Researcher: The target is a DUF1775 domain-containing protein from Caulobacteraceae.

Target sequence: MNRFTAMALALVLLPVTAQAHVTVSPSESTPGKTETYTFNVPTEGKSPTTTVELEVPPEMTIVSVNGPETAYTLTKSADRIVGVTWRVNIPPGGRQQLVVVARNPTEPSFGVQWKVHQRFADGTSADWIDPPPARPAPRTRVLPK

Starting minibinder: MTEEERILQKMEDAFEDNKAELSSPEMKSPEAKLREIELFLANMKYWIKRLKEVREEKKRGGQ

The predicted pose of the binder on its target:
């Protein structure tokens, strides 16, 4: 078997994992760091995703949101950003990355929950907010060094 | 809320998160389970140390 045959087989055996879930990267970070968090938002089903709403975890402080200001709105409580709502058009089978810059808590947290509400053009929703029966929230562990 | 009560709540939250992760249908690998338990123990060790520090301050007349 030549090298070209082996390479072709390897490509077939490395499928792109279609993420069924809203996920966050990184899933682990360290106390006090200013980290760039990327949410990967897939559209399952037949209706496009039109809105993604992030509930900012109480442990996190949003520093900035990437992208044009016309693409999102901020929800504030006092002087604190407590929510980010993106207007999107993620077609069925598509995905989009949404990015925030946030400062981590100064103390460890075993699981920071990034609660996300996903809304579709047909008026339905998917809530990534834990616990069951809701879908699992994206999580970041802020771990002791 | 007292600092002691706040720390105890942090420990309870970590316990519940660990329980949820180990119970997840997606947690199938023994290696992943072991890693999850190790991270939990490191986190609890930190909070136990914090709790002992707070209790010692209280004995010396700290707030």
């Amino acid at each position: 078997m030549n090298r070209f045959t082996a390479m072709a087989l390897a490509l077939v055996l490395l499928p792109v994992t279609a993420q069924a879930h809203v996920t966050v990267s990184p899933s682990e970070s360290t106390p006090g760091k200013t980290e760039t968090y990327t949410f990967n938002v897939p559209t399952e089903g037949k209706s496009p995703t039109t809105t993604v709403e992030l509930e900012v975890p109480p442990e996190m402080t949003i520093v900035s949101v990437n992208g044009p200001e016309t693409a999102y709105t901020l929800t504030k409580s006092a002087d604190r950003i407590v929510g980010v709502t993106w207007r999107v058009n993620i077609p069925p089978g598509g995905r989009q990355q949404l990015v925030v810059v946030a400062r981590n808590p100064t103390e460890p947290s075993f699981g920071v929950q990034w609660k996300v509400h996903q809304r579709f053009a047909d008026g339905t929703s998917a809530d990534w907010i834990d616990p069951p029966p809701a879908r699992p929230a994206p999580r970041t562990r802020v771990l002791p060094k | 809320m007292t600092e002691e009560e706040r720390i105890l709540q942090k420990m309870e939250d970590a316990f519940e998160d660990n329980k949820a992760e180990l119970s997840s249908p997606e947690m199938k690998s023994p290696e992943a389970k072991l890693r999850e338990i190790e991270l939990f123990l490191a986190n609890m060790k930190y909070w136990i140390k914090r709790l002992k520090e707070v209790r010692e301050e209280k004995k010396r007349g700290g707030q």

Modeller: Every structure and outcome here is a prediction, with no affinity measurements behind it.

Researcher: The first trial makes the binder swaps D17->M and N43->V. D17, in helix 1, touches target F110 and pairs with target R139. N43, in helix 2, also touches F110.

Modeller: Together they are predicted to boost binding greatly, and this becomes the working design. M17 gives up the salt bridge but lies against target F110 and G111, while V43 stays on F110. Nonpolar side chains probably suit that aromatic ring better, though neither swap can be credited alone.

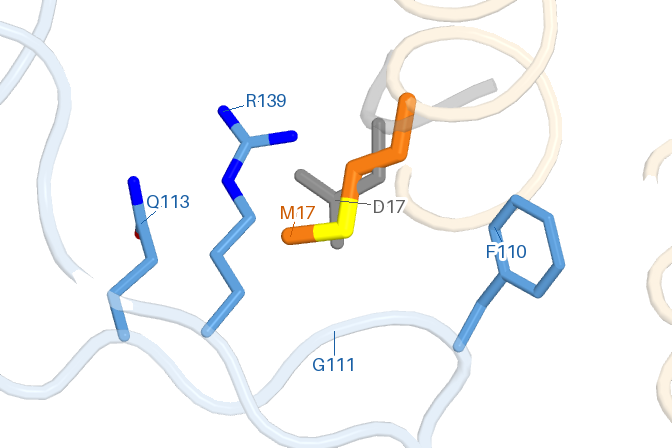
D17->M beside target F110, G111, Q113 and R139, with the old side chain gray, the new one orange and target residues blue. Dashes in these pictures mark polar contacts in a single prediction; the text goes by what most predictions agree on, which may be fewer bonds.

Researcher: What about A14->V with R35->H? In helix 1, A14 grazes target F110; in helix 2, R35 forms a salt bridge with target E28.

Modeller: The predicted effect is neutral, so neither is kept. V14 meets F110 more fully, and H35 hydrogen-bonds to E28. Better packing may offset a weaker polar link.

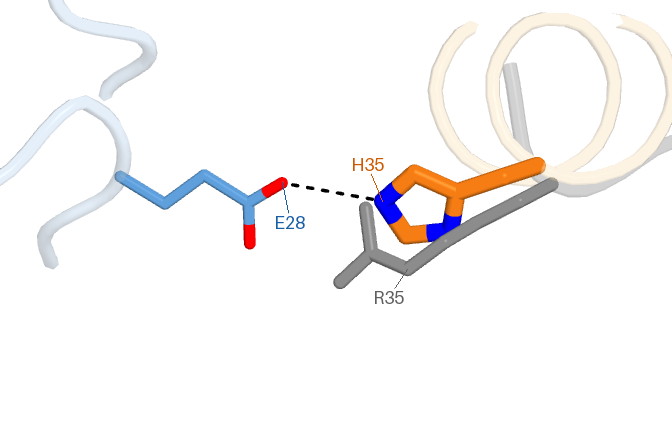
R35->H beside target E28.

Researcher: Next are E21->K in helix 1 and E36->H in helix 2. Both glutamates pair with target R141.

Modeller: That is predicted to be strongly deleterious, and the working design stands. K21 makes no lasting contact, while H36 touches target F110 and hydrogen-bonds to R141. The likely cost is losing both salt bridges and bringing a positive charge near the target's arginines.

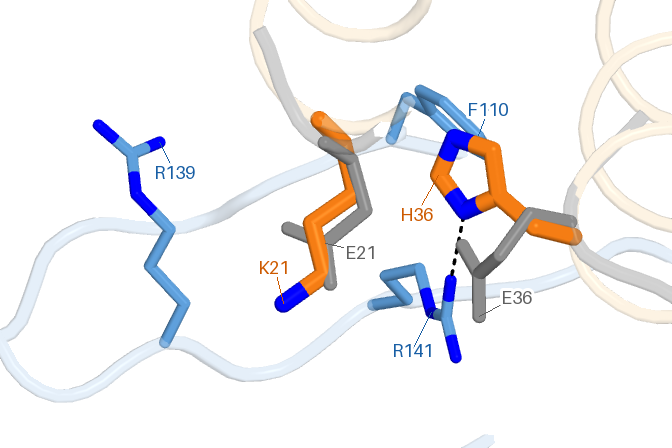
E36->H and E21->K with target F110, R139 and R141.

Researcher: And N18->T with W47->G? N18, in helix 1, rests on target F110, and W47, in helix 2, on target E107.

Modeller: Predicted binding diminishes sharply, so both are dropped. The binder cannot be placed reliably, leaving no new contacts to read. Glycine removes a large side chain and tends to loosen helices, though threonine may contribute too.

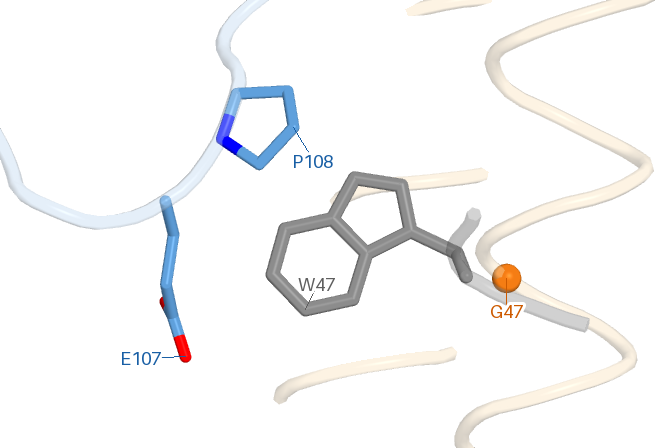
W47->G, overlaid on the earlier design's pose, with target E107 and P108.

Researcher: How do L39->M and V43->R fare? In helix 2, L39 leans on target L143 and V43 on target F110.

Modeller: They are predicted to be highly deleterious and are discarded. The pose is uncertain, but I suspect a long, charged arginine fits poorly into the nonpolar contact that valine makes.

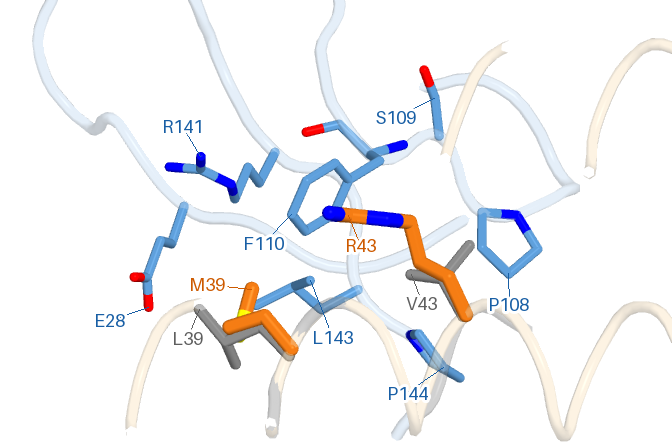
L39->M and V43->R, overlaid on the earlier design's pose, with target E28, P108, S109, F110, R141, L143 and P144.

Researcher: Take A14->R with V43->I. A14 skims target F110, and V43 sits against it.

Modeller: Binding is predicted to diminish greatly, so V43 and A14 stay. No dependable pose emerges. Arginine could crowd F110, or position 43 may lack room for even one more carbon; the pair cannot tell us which.

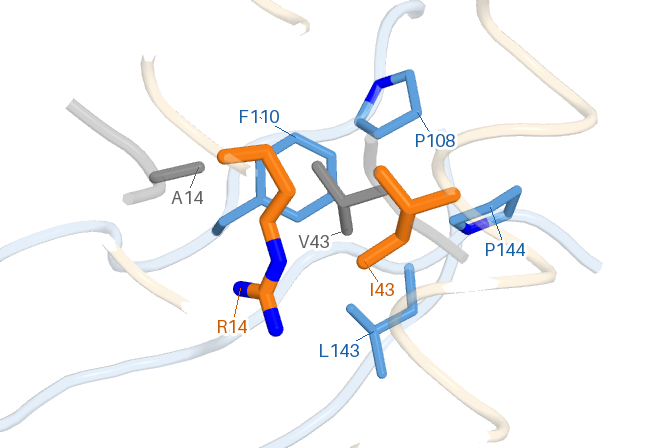
V43->I and A14->R with target P108, F110, L143 and P144.

Researcher: What of R6->A, N18->D and F40->Y? R6, in helix 1, pairs with target E107. N18 and helix 2's F40 both contact target F110.

Modeller: The set is predicted to be deleterious and is not adopted. A6 lets go of E107, though binder R50 picks it up, and binder E21 loses its bridge to target R141. D18 and Y40 still touch F110, but their added polarity may suit it less.

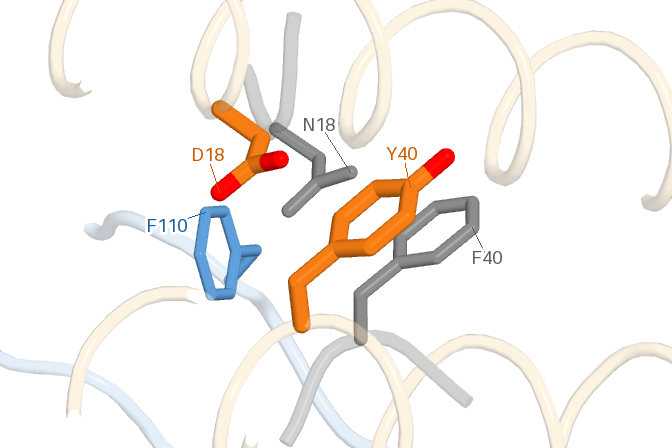
N18->D and F40->Y beside target F110.

Researcher: Suppose we take N18->I and W47->H, where N18 meets target F110 and W47 meets target E107.

Modeller: That comes out neutral in the predictions, leaving the working design unchanged. I18 stays against F110, and H47 only brushes target P108. Binder E21, V43 and Y46 gain contacts with target F110, S109 and E107 respectively, perhaps compensating for the smaller ring.

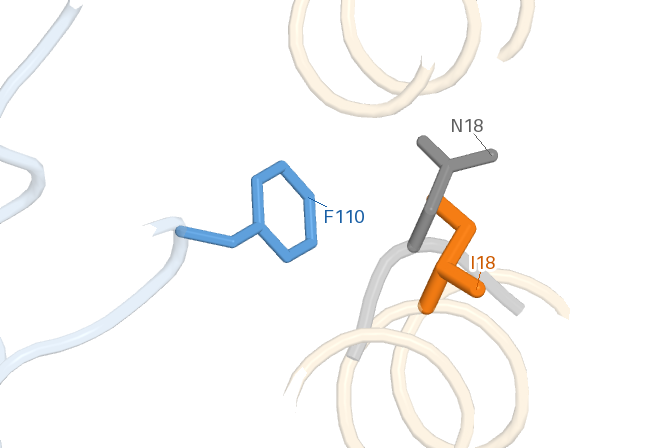
N18->I beside target F110.

Researcher: Then R6->P with W47->R? Both original residues contact target E107, R6 through a salt bridge.

Modeller: The prediction is strongly deleterious, and neither carries forward. With no trustworthy pose, I can only infer a cause: proline may disrupt helix 1, and arginine may substitute poorly for the flat tryptophan.

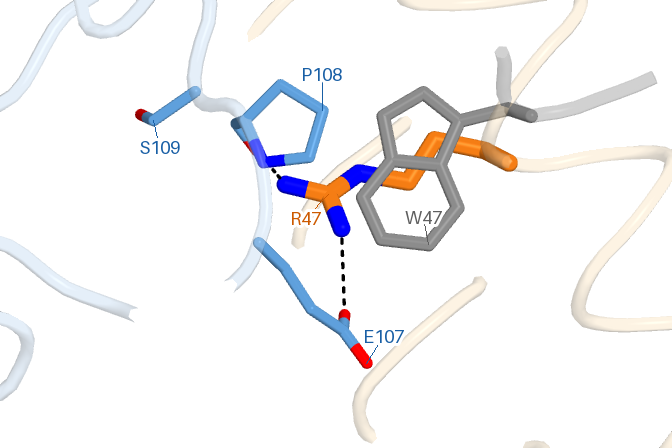
W47->R with target E107, P108 and S109.

Researcher: Now E12->Q and E21->D, both in helix 1. E12 has no consistent target contact, while E21 pairs with target R141.

Modeller: This pair is predicted to be beneficial and joins the working design. Q12 remains out of contact, but D21 bridges to both target R139 and R141. The shorter acid plausibly sits better between them, although Q12 could help indirectly.

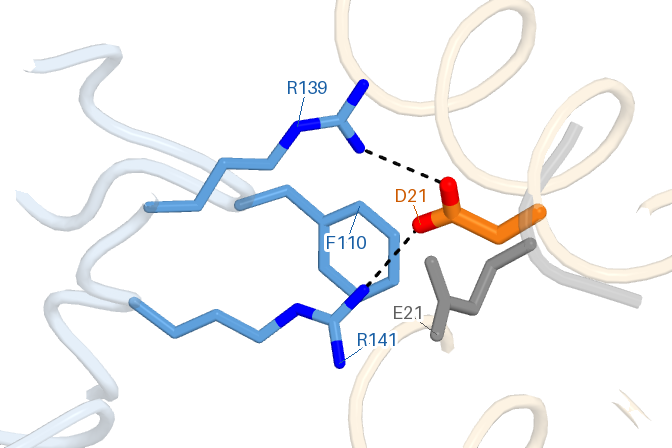
E21->D with target F110, R139 and R141.

Researcher: What happens with E36->W and L39->W? E36 forms a salt bridge with target R141, and L39 lies against target R141 and L143.

Modeller: They are predicted to diminish binding, so we leave them out. W36 touches target F110 and R141, and W39 spreads over those plus target E28 and L143. Two bulky rings may crowd this spot, with the lost charge pair adding to the cost.

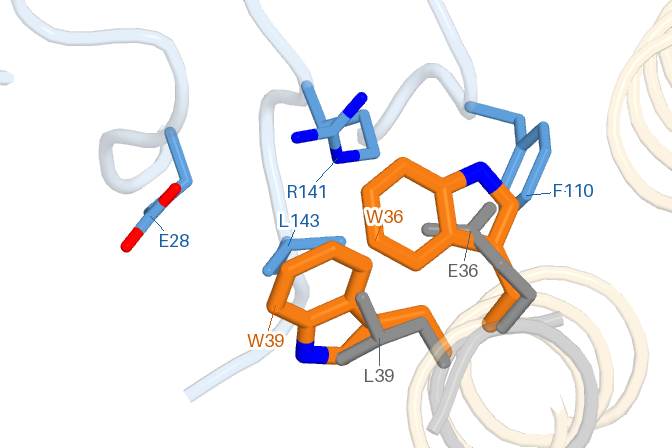
L39->W and E36->W with target E28, F110, R141 and L143.

Researcher: Consider S24->D, E36->T and Y46->W. S24, in the loop between helices, has no regular partner. E36 pairs with target R141, and Y46, in helix 2, rests on target P108 and P144.

Modeller: A boost in binding is predicted, and all three enter the working design. W46 adds target E107 to both prolines, and D24 meets target P132. Binder P25 reaches target P133, and binder W47 hydrogen-bonds to the P108 backbone. T36 only grazes target F110 and R141, so gains elsewhere apparently outweigh its lost bridge. Aromatic rings often stack well on prolines, but W46's share is not isolated.

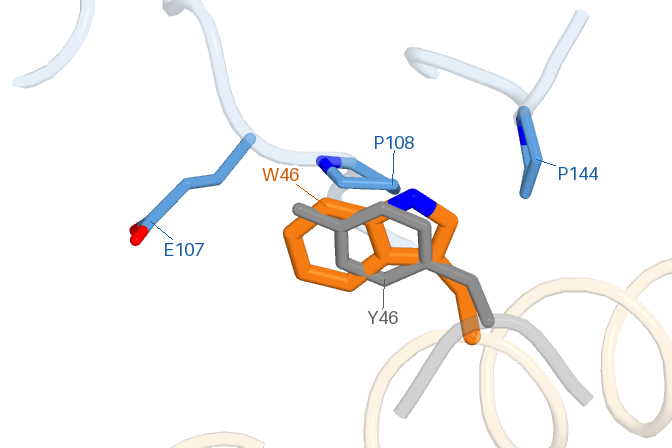
Y46->W with target E107, P108 and P144.

Researcher: How about D21->E, L39->D and W47->L? D21 bridges target R139 and R141, and L39 touches target L143. W47 lies on target E107 and bonds to the target's P108 backbone.

Modeller: The set is predicted to be neutral and is not retained. E21 keeps both bridges. D39 pairs with R141 and touches target F110 and L143, but sits near the like-charged target E28. L47 loses contact, while binder K10 takes over E107 and the P108 backbone, which may balance things.

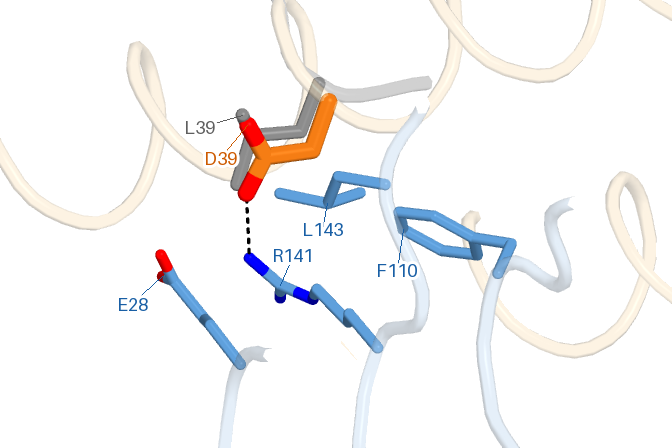
L39->D with target E28, F110, R141 and L143.

Researcher: Next come L39->V, F40->Y and V43->T. L39 contacts target L143, F40 target F110, and V43 both F110 and target P108.

Modeller: Predicted binding diminishes, so the working design holds. V39 touches F110, L143 and target R141, and Y40 stays on F110. T43 makes only glancing contact with F110 and target P144, and binder W47 loses its backbone bond. Threonine is about valine's size, so its polarity is a suspect, as is Y40, now in a second losing set.

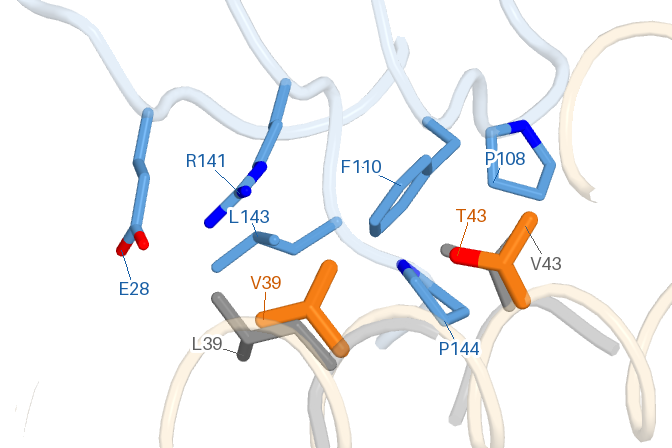
L39->V and V43->T with target E28, P108, F110, R141, L143 and P144.

Researcher: And M17->E with E26->L? M17 now lies across target F110, G111, Q113 and R139. E26, in the loop, lightly touches target Q19 and H21.

Modeller: These are predicted to be deleterious and are set aside. E17 keeps F110 and hydrogen-bonds to Q113 and the G111 backbone, and L26 meets target P133. However, binder V43 leaves F110 and binder W47 loses its backbone bond. As in the first trial, methionine seems to suit this surface better than an acid.

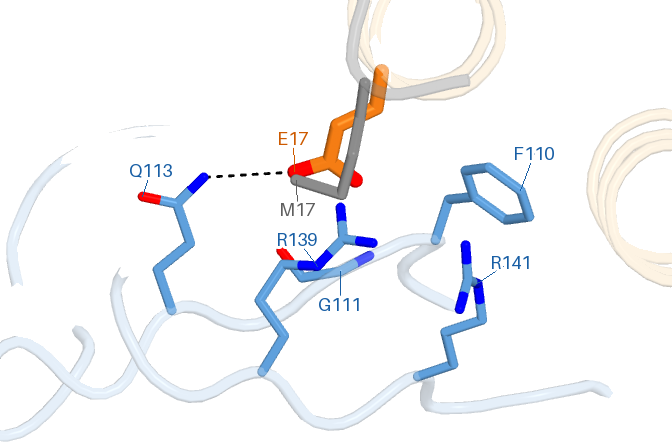
M17->E with target F110, G111, Q113, R139 and R141.

Researcher: What about L39->Q and A42->S in helix 2? L39 rests on target L143, and A42 just reaches target P144.

Modeller: The predicted result is neutral, and neither is taken up. Q39 keeps L143 and hydrogen-bonds to target E28 and R141, while S42 still grazes P144. Position 39 probably tolerates polarity because its surroundings are partly charged.

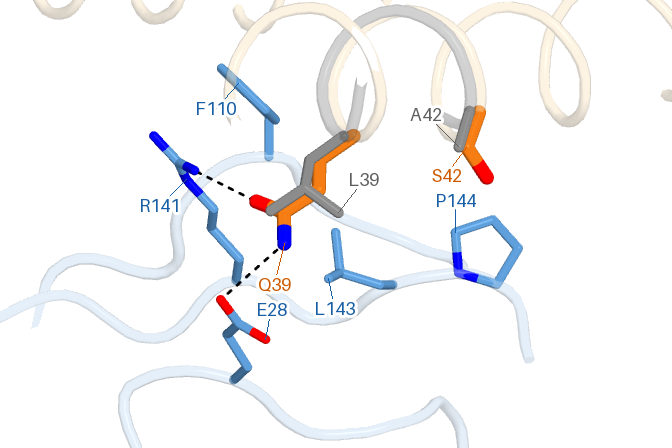
L39->Q and A42->S with target E28, F110, R141, L143 and P144.

Researcher: Then R6->Q and R35->A? R6 forms a salt bridge with target E107, and R35 with target E28.

Modeller: Binding is predicted to diminish, so both arginines stay. Neither replacement holds on to the target. Binder K10 pairs with E107 instead, but that apparently does not make up for the lost bridges.

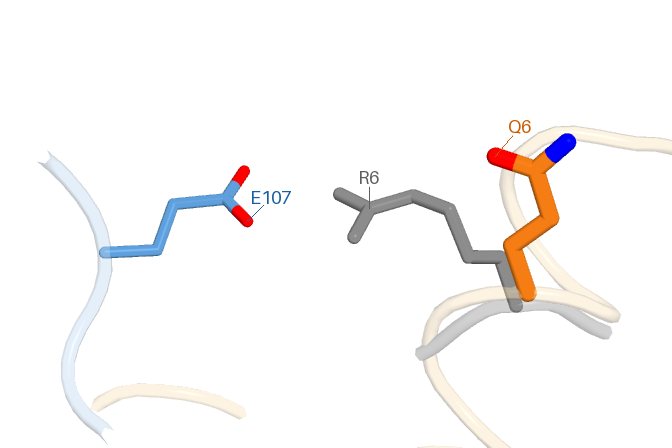
R6->Q beside target E107.

Researcher: Which design is best overall?

Modeller: The working design, carrying E12->Q, D17->M, E21->D, S24->D, E36->T, N43->V and Y46->W. It is predicted to bind far better than the start, with a confidently modelled interface.

Final sequence: MTEEERILQKMQDAFEMNKADLSDPEMKSPEAKLRTIELFLAVMKWWIKRLKEVREEKKRGGQ

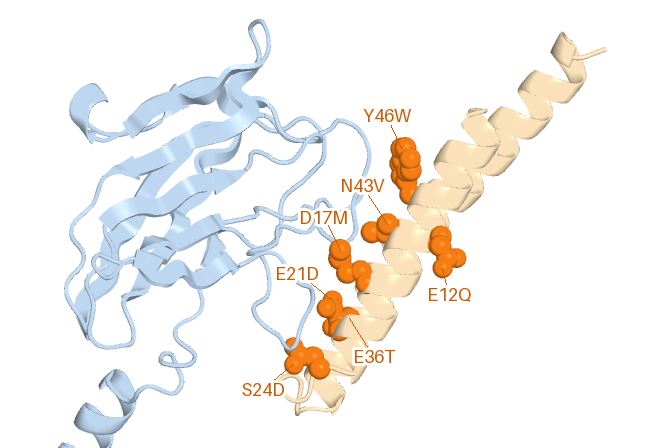
The final complex, with the target pale blue, the binder pale orange and side chains that differ from the start as orange spheres.

Researcher: So what does this target want from a binder?

Modeller: The predictions favor mostly nonpolar cover for target F110, from binder M17, F40 and V43, with N18 alongside. Position 43 looks especially selective: every set replacing valine fares worse, though always with other swaps present. Binder W46 and W47 cover target E107 and P108, with W46 also reaching target P144. Histidine or leucine at 47 is tolerated when other contacts shift.

Around that center, they favor matched charges: an acid at binder 21 for target R139 and R141, binder R6 for target E107, and binder R35, or perhaps histidine, for target E28. The binder's loop residues D24 and P25 meet target P132 and P133. Binder position 39, beside target L143, accepts leucine or some polar side chains.

They argue against an acid at binder 17, lysine at 21, arginine at 14, 43 or 47, tyrosine at 40, paired tryptophans at 36 and 39, and glycine or proline in the helices. Since all swaps come in groups, each of these cautions is an inference.